User: The target is a CMP/dCMP-type deaminase domain-containing protein from Hyphomicrobiales. How does the starting nanobody sit on it?

Target: MTDMLLALDVAGQSPNKVRQVGACLRLSDGTVITACNTFPAGVQDLPERHEGDGRFVWMEHAERHAIFAAARQGHATAGARLATTFFPCIDCARAIVDAGITCVETPAPAFEDPVWGHSFLRSSVILAEGGVEVRQVSLPES

Starting nanobody: EVQLVESGGGVVQPGGSLRLSCVASRISSNIHLFAWYRQTPGNQRDWLATIILGTITFYADSVKGRFTVSRDNAKNTVYLQMNSLRPEDTALYYCRDVFSDYWGQGTLVTVSS

Backbone model:
């Protein structure tokens, strides 16, 4: 099973009603960590937290969940590879660079997206300047 | 402000190749993202390819494997190498500085037998 398929599988566990995102972080020692966009442990999944901008306030992104899971487990992330089912936002792009991740596999961003397009533009610059290899991977057809 | 000029369009037979150029002028030294689009009459512009800092590239599924975007940073020029051209590739081709949202005037590509 490819890292993208692992990321797609874990995305199905996301409680986010708008966009279910999965990530597969493969560490240089061969350890694999998967995560989806969800509430941090102990942060309650309440109905009102899905309304308005609540999903941006209360939920963490799949990419950062995976990176922080590695940190909590005592794993080094330098040299790691990350597959993600949705192009990283600005905050996740910075985290990817700072974690020492060297390669990101992801679908092409929708640069024309009226909500996310500006984020994708800036994320692309952060990843490029950070020396991160970005590989375009198509999602499986449904 | 930024000025983008496309060139290299023309008439080519199916299976042929063309290389488009987009020259950027009146820029600061750091245009980060260039993209190519195309438009057929009566339709919206379709995204084709993006290049970030000359290193990261993305392609629409319809052109992946046939088109290659590249950049010469010293000349502030972005290229679109188009191979294995098909009649459905006939369109007006635009380059765009995506970050500043400036567009070129377009260059026409006609693929016909």

Advisor: All structures and binding outcomes here are computed predictions, not measurements. Numbering is sequential along each chain, not an antibody scheme.

The nanobody covers a largely hydrophobic patch. Its CDR1 residues His32 and Leu33 and CDR3 residues Val98 and Phe99 gather around the target's loop residue Phe111 and helical Leu121, Arg122 and Val125. CDR2 continues along that helix to a neighboring strand. Target Glu112 forms a salt bridge with binder Arg96 and a hydrogen bond with framework Tyr37.

User: What does the nanobody substitution Arg96→Leu do in CDR3?

Advisor: It ranks far lower than the start, which is the template, meaning the best design so far. Leucine cannot replace arginine's salt bridge to target Glu112. That is the likely cost, though the variant has no reliable pose.

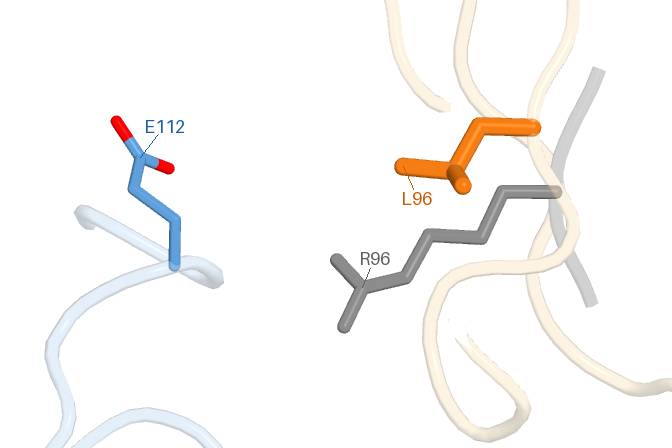
Arg96→Leu beside target Glu112, with the old side chain gray, the new one orange and the target blue. In every panel, a dashed line is a polar contact in that particular model; some don't hold up in repeat predictions, and the text doesn't count them.

User: And Phe58→Trp in CDR2?

Advisor: It comes out behind. Phenylalanine nestles among target Phe87, Ala108, Pro109, Phe111, Val134 and Gln136. Tryptophan may be too bulky there, but its placement is uncertain.

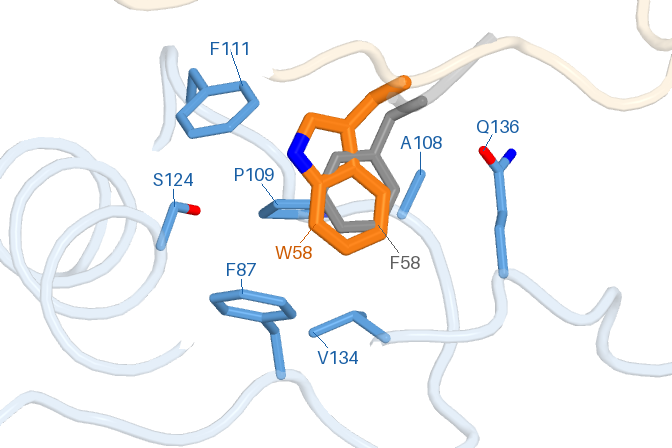
Phe58→Trp among target Phe87, Pro109, Phe111 and Val134.

User: What about Leu33→Phe with Tyr59→Gln?

Advisor: The pair is predicted to bind more weakly. In the template, Leu33 touches target Phe111 and Leu121, while Tyr59's backbone hydrogen-bonds to target Gln136. Without a dependable new structure, the cause stays open.

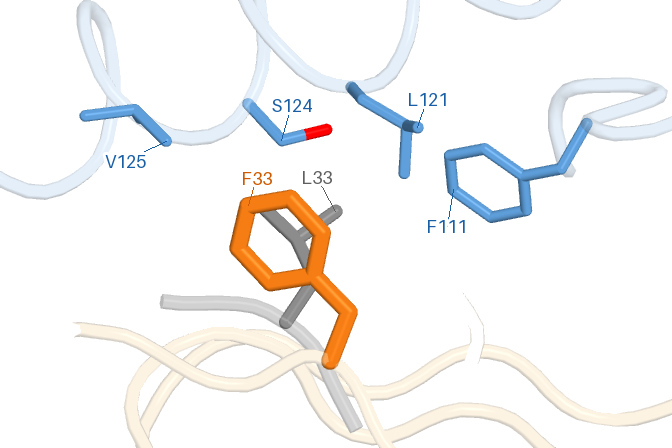
Leu33→Phe near target Phe111 and Leu121.

User: Thr55→Leu with Phe58→Ala?

Advisor: This round ranks far lower. Binder Thr55 only grazes target Ala128, whereas alanine at 58 removes a well-packed ring. That loss is the likelier cause, though neither substitution is isolated and the pose is unresolved.

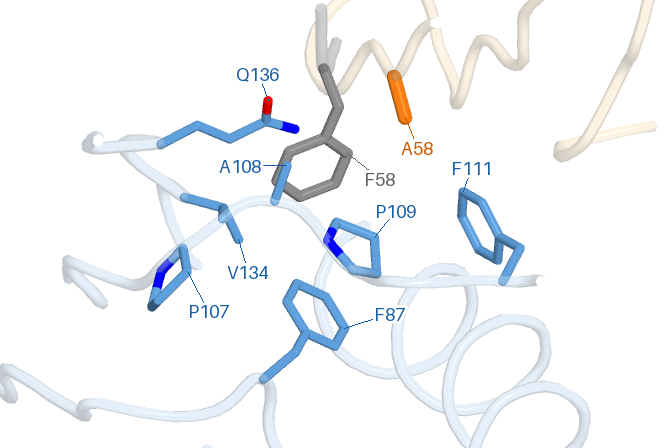
Phe58→Ala among target Phe87, Pro109 and Phe111.

User: How does Phe58→His fare?

Advisor: It is predicted to destabilize the complex greatly. No trustworthy pose emerges, but a smaller, more polar ring probably suits the target's Phe87 and Phe111 poorly.

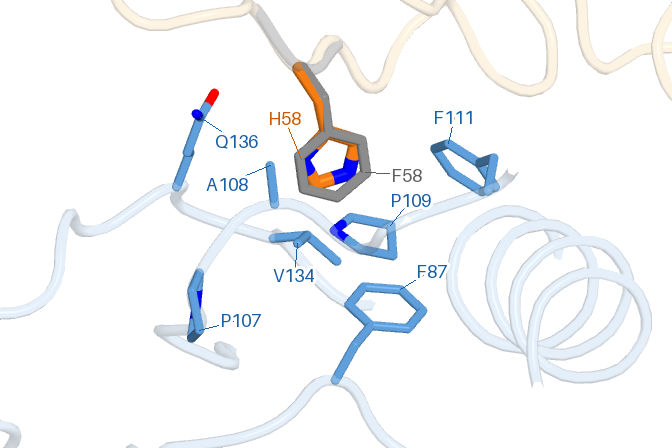
Phe58→His laid onto the earlier pose, near target Phe87 and Phe111.

User: Thr57→Gly with Phe58→Tyr?

Advisor: The pair falls far behind in the prediction. Binder Thr57 merely brushes target Gln136. Glycine could loosen CDR2, and tyrosine could push a hydroxyl into nonpolar surroundings, but the new contacts are unknown.

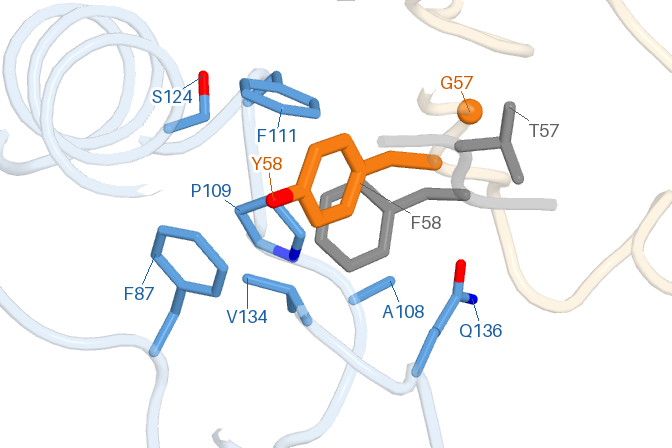
Phe58→Tyr and Thr57→Gly near target Phe87, Val134 and Gln136.

User: What happens with Val98→Met in CDR3?

Advisor: It is predicted to bind more tightly and becomes the template. Valine touches target Leu121; the longer, flexible methionine also reaches Phe111, plausibly filling spare space. Binder Leu33 gains contact with target Val125, and framework Trp47 with target Phe111.

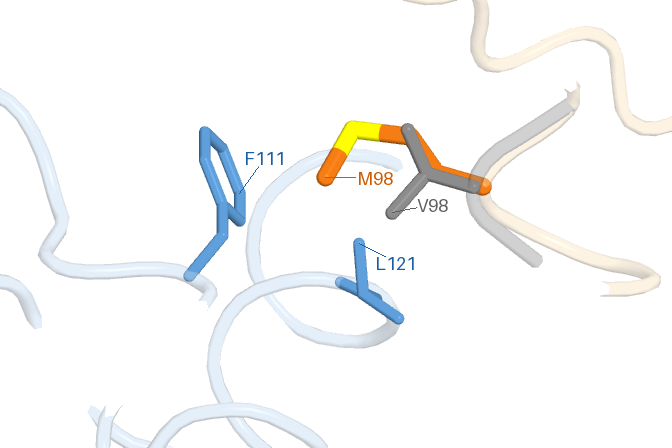
Val98→Met beside target Phe111 and Leu121.

User: Asn30→Pro in CDR1 with Ile52→Val in CDR2?

Advisor: Together they rank higher, and both enter the template. Position 30 has no persistent target contact before or after, and valine keeps isoleucine's contacts with target Ser124 and Val125. Binder His32, Leu33 and Phe99 pick up target Val125, Phe111 and Leu121 respectively, while binder Leu53 loses Val125 and Phe58 loses Gln136. Proline may stiffen its loop, or valine may ease packing; neither can be credited alone.

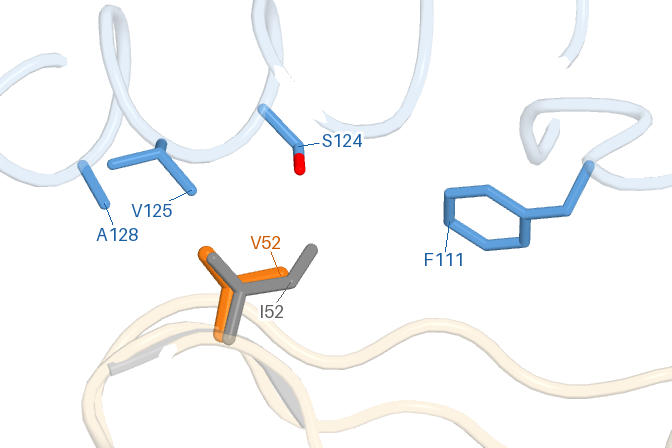
Ile52→Val beside target Ser124 and Val125.

User: Thr55→Asp with Arg96→Phe?

Advisor: Predicted binding is much weaker. The pose is uncertain, but removing the positive partner of target Glu112 probably matters more than adding a charge at the binder's peripheral position 55.

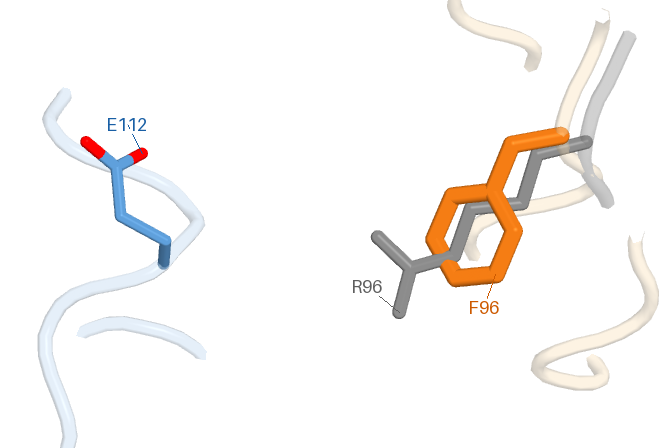
Arg96→Phe beside target Glu112.

User: And Phe58→Ile with Tyr59→Thr?

Advisor: They rank far below the template. Threonine preserves the backbone bond to target Gln136, but isoleucine misses target Val134, and binder Leu33 loses target Phe111. A branched side chain may fill this site less well than a flat ring, though threonine could also contribute.

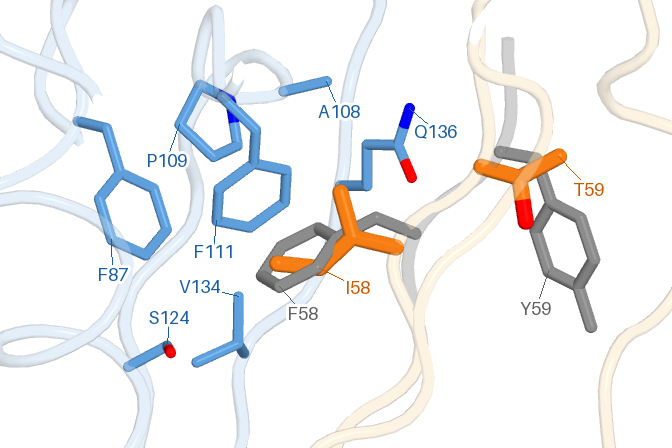
Phe58→Ile and Tyr59→Thr near target Phe111, Val134 and Gln136.

User: Phe58→Glu with Arg96→Leu?

Advisor: This combination is predicted to destabilize the complex severely. It puts a charge where the ring meets hydrophobic residues and removes the salt bridge to target Glu112. Both plausibly hurt, although no reliable structure shows how.

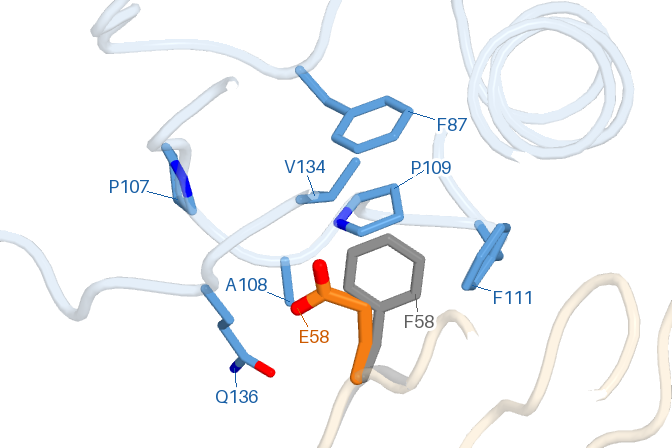
Phe58→Glu laid onto the earlier pose, near target Phe87, Phe111 and Val134.

User: What does Ile56→Leu do in CDR2?

Advisor: It ranks about level, so the template stays. Leucine keeps target Ala128 and Val134 but loses Leu127. Binder Trp47 gains target Ala108, while binder Leu33 loses target Phe111. These shifts may roughly cancel.

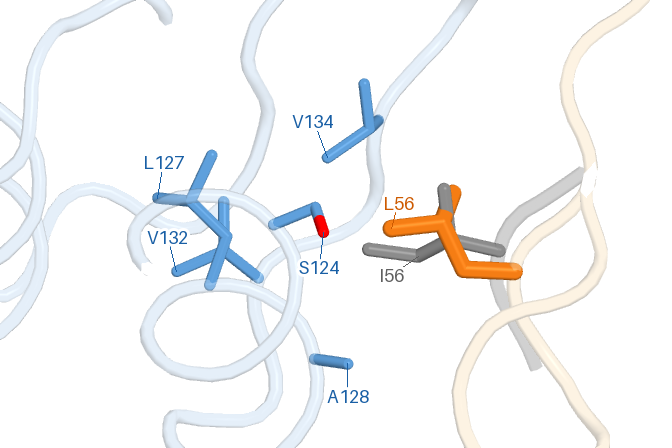
Ile56→Leu near target Leu127, Ala128 and Val134.

User: And Leu33→Phe alone?

Advisor: It comes out far behind. Phenylalanine retains target Leu121 but not Phe111. Binder Phe99 loses target Arg122, although binder Leu53 gains target Val125. The larger ring probably disturbs the surrounding packing.

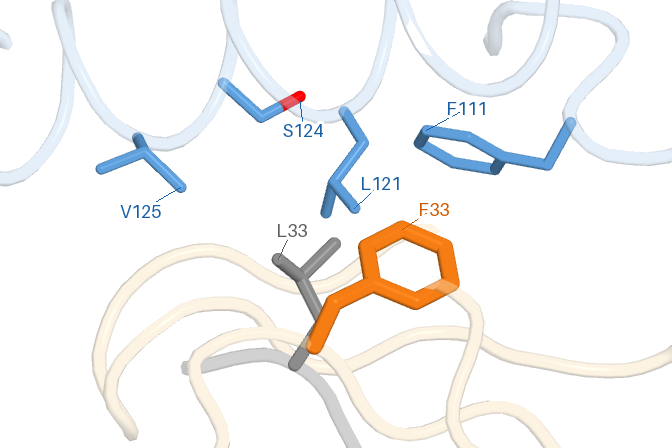
Leu33→Phe among target Phe111, Leu121 and Val125.

User: Leu33→Pro with Thr50→Asn in CDR2?

Advisor: This round ranks much lower. Proline keeps target Leu121 and trades Phe111 for Val125, which binder His32 loses. Asparagine, like threonine, touches target Phe111. Proline may distort the backbone, or the amide may suit that aromatic neighbor poorly.

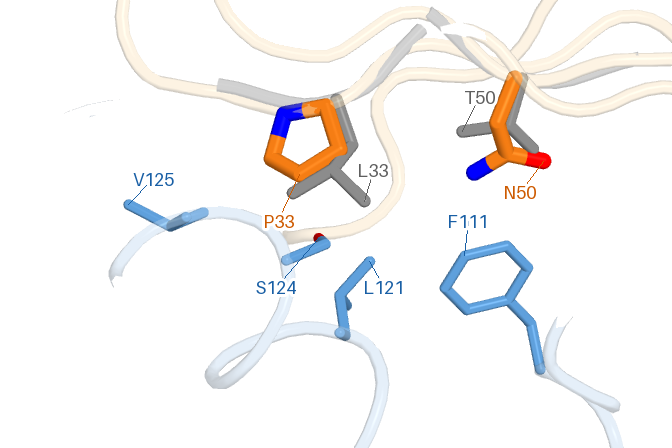
Leu33→Pro and Thr50→Asn near target Phe111, Leu121 and Val125.

User: What about the reversal, Met98→Val?

Advisor: It is predicted to bind more weakly, so methionine stays. Valine still touches target Leu121, but both it and binder Trp47 lose target Phe111, supporting the idea that methionine's reach matters.

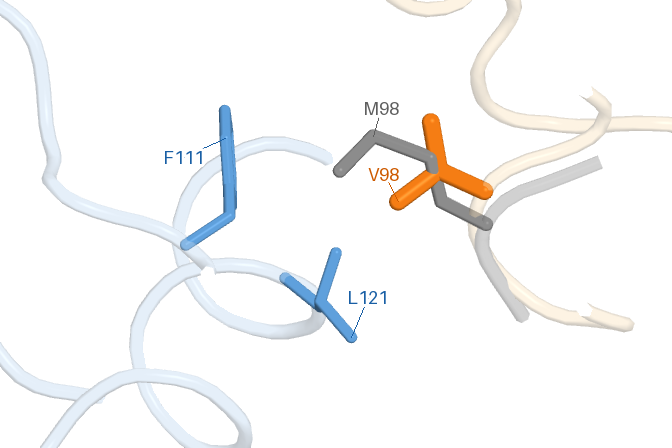
Met98→Val beside target Phe111 and Leu121.

User: Leu33→Val with Ile56→Pro?

Advisor: The prediction puts this pair behind. Valine keeps target Leu121 without Phe111, and proline keeps target Ala128 without Leu127 or Val134. Binder His32 also loses target Val125, and binder Leu53 loses target Ala128 and Glu129, suggesting a looser fit along the helix.

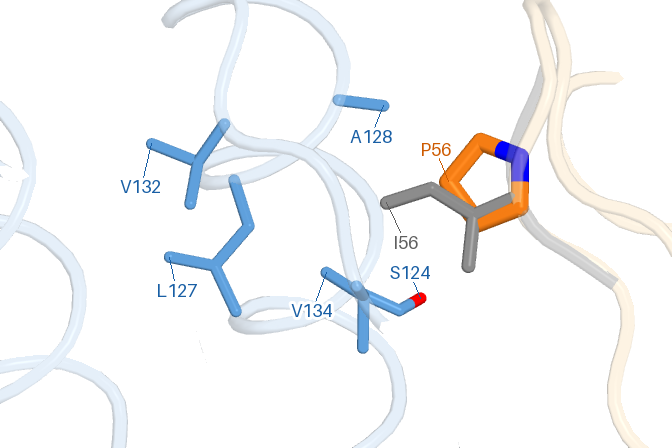
Ile56→Pro near target Leu127, Ala128 and Val134.

User: His32→Leu with Leu33→Val?

Advisor: The pair is predicted to stabilize the complex and joins the template. Leucine takes over histidine's contact with target Val125, perhaps as a better hydrophobic match. Valine keeps target Leu121, while it and binder Trp47 lose target Phe111, so contacts alone do not explain the gain. Neither substitution is isolated, but this result points toward proline as the previous round's liability.

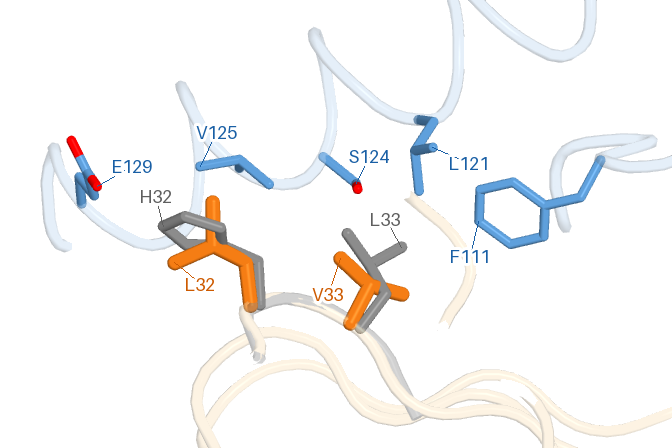
His32→Leu and Leu33→Val near target Phe111, Leu121 and Val125.

User: Which design ranks highest overall?

Advisor: The one carrying Asn30→Pro, His32→Leu, Leu33→Val, Ile52→Val and Val98→Met. It ranks far above the start, with a confidently modeled interface.

Final nanobody: EVQLVESGGGVVQPGGSLRLSCVASRISSPILVFAWYRQTPGNQRDWLATIVLGTITFYADSVKGRFTVSRDNAKNTVYLQMNSLRPEDTALYYCRDMFSDYWGQGTLVTVSS

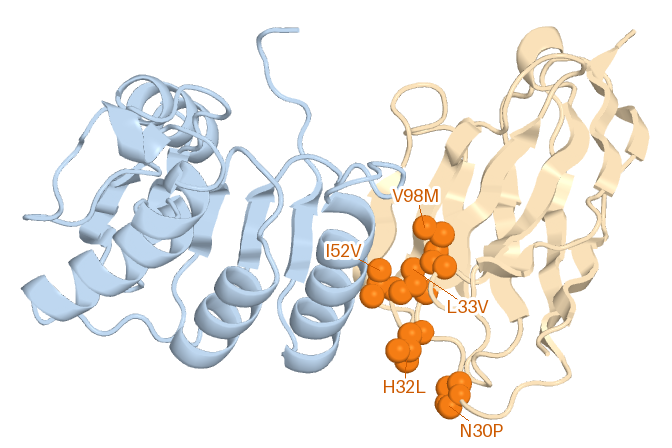
The final complex, with the target pale blue, the binder pale orange and changed side chains as orange spheres.

User: What does this target want from a binder?

Advisor: The predictions favor closely fitted hydrophobic side chains beside a charged anchor. Binder Phe58 sits among target Phe87, Ala108, Pro109, Phe111 and Val134, while binder Arg96 and Tyr37 engage target Glu112. Every variant replacing Phe58 or Arg96 ranks lower.

They also favor methionine at binder position 98, spanning target Phe111 and Leu121, and isoleucine or leucine at 56. Binder Leu32, Val33, Val52, Leu53 and Phe99 line the helix, although Leu32 with Val33, and Pro30 with Val52, are supported only as pairs.

The predictions argue against changing the ring's size or polarity at 58, removing the positive charge at 96, or placing a bulky aromatic at 33. Less certainly, they disfavor proline at 33 or 56.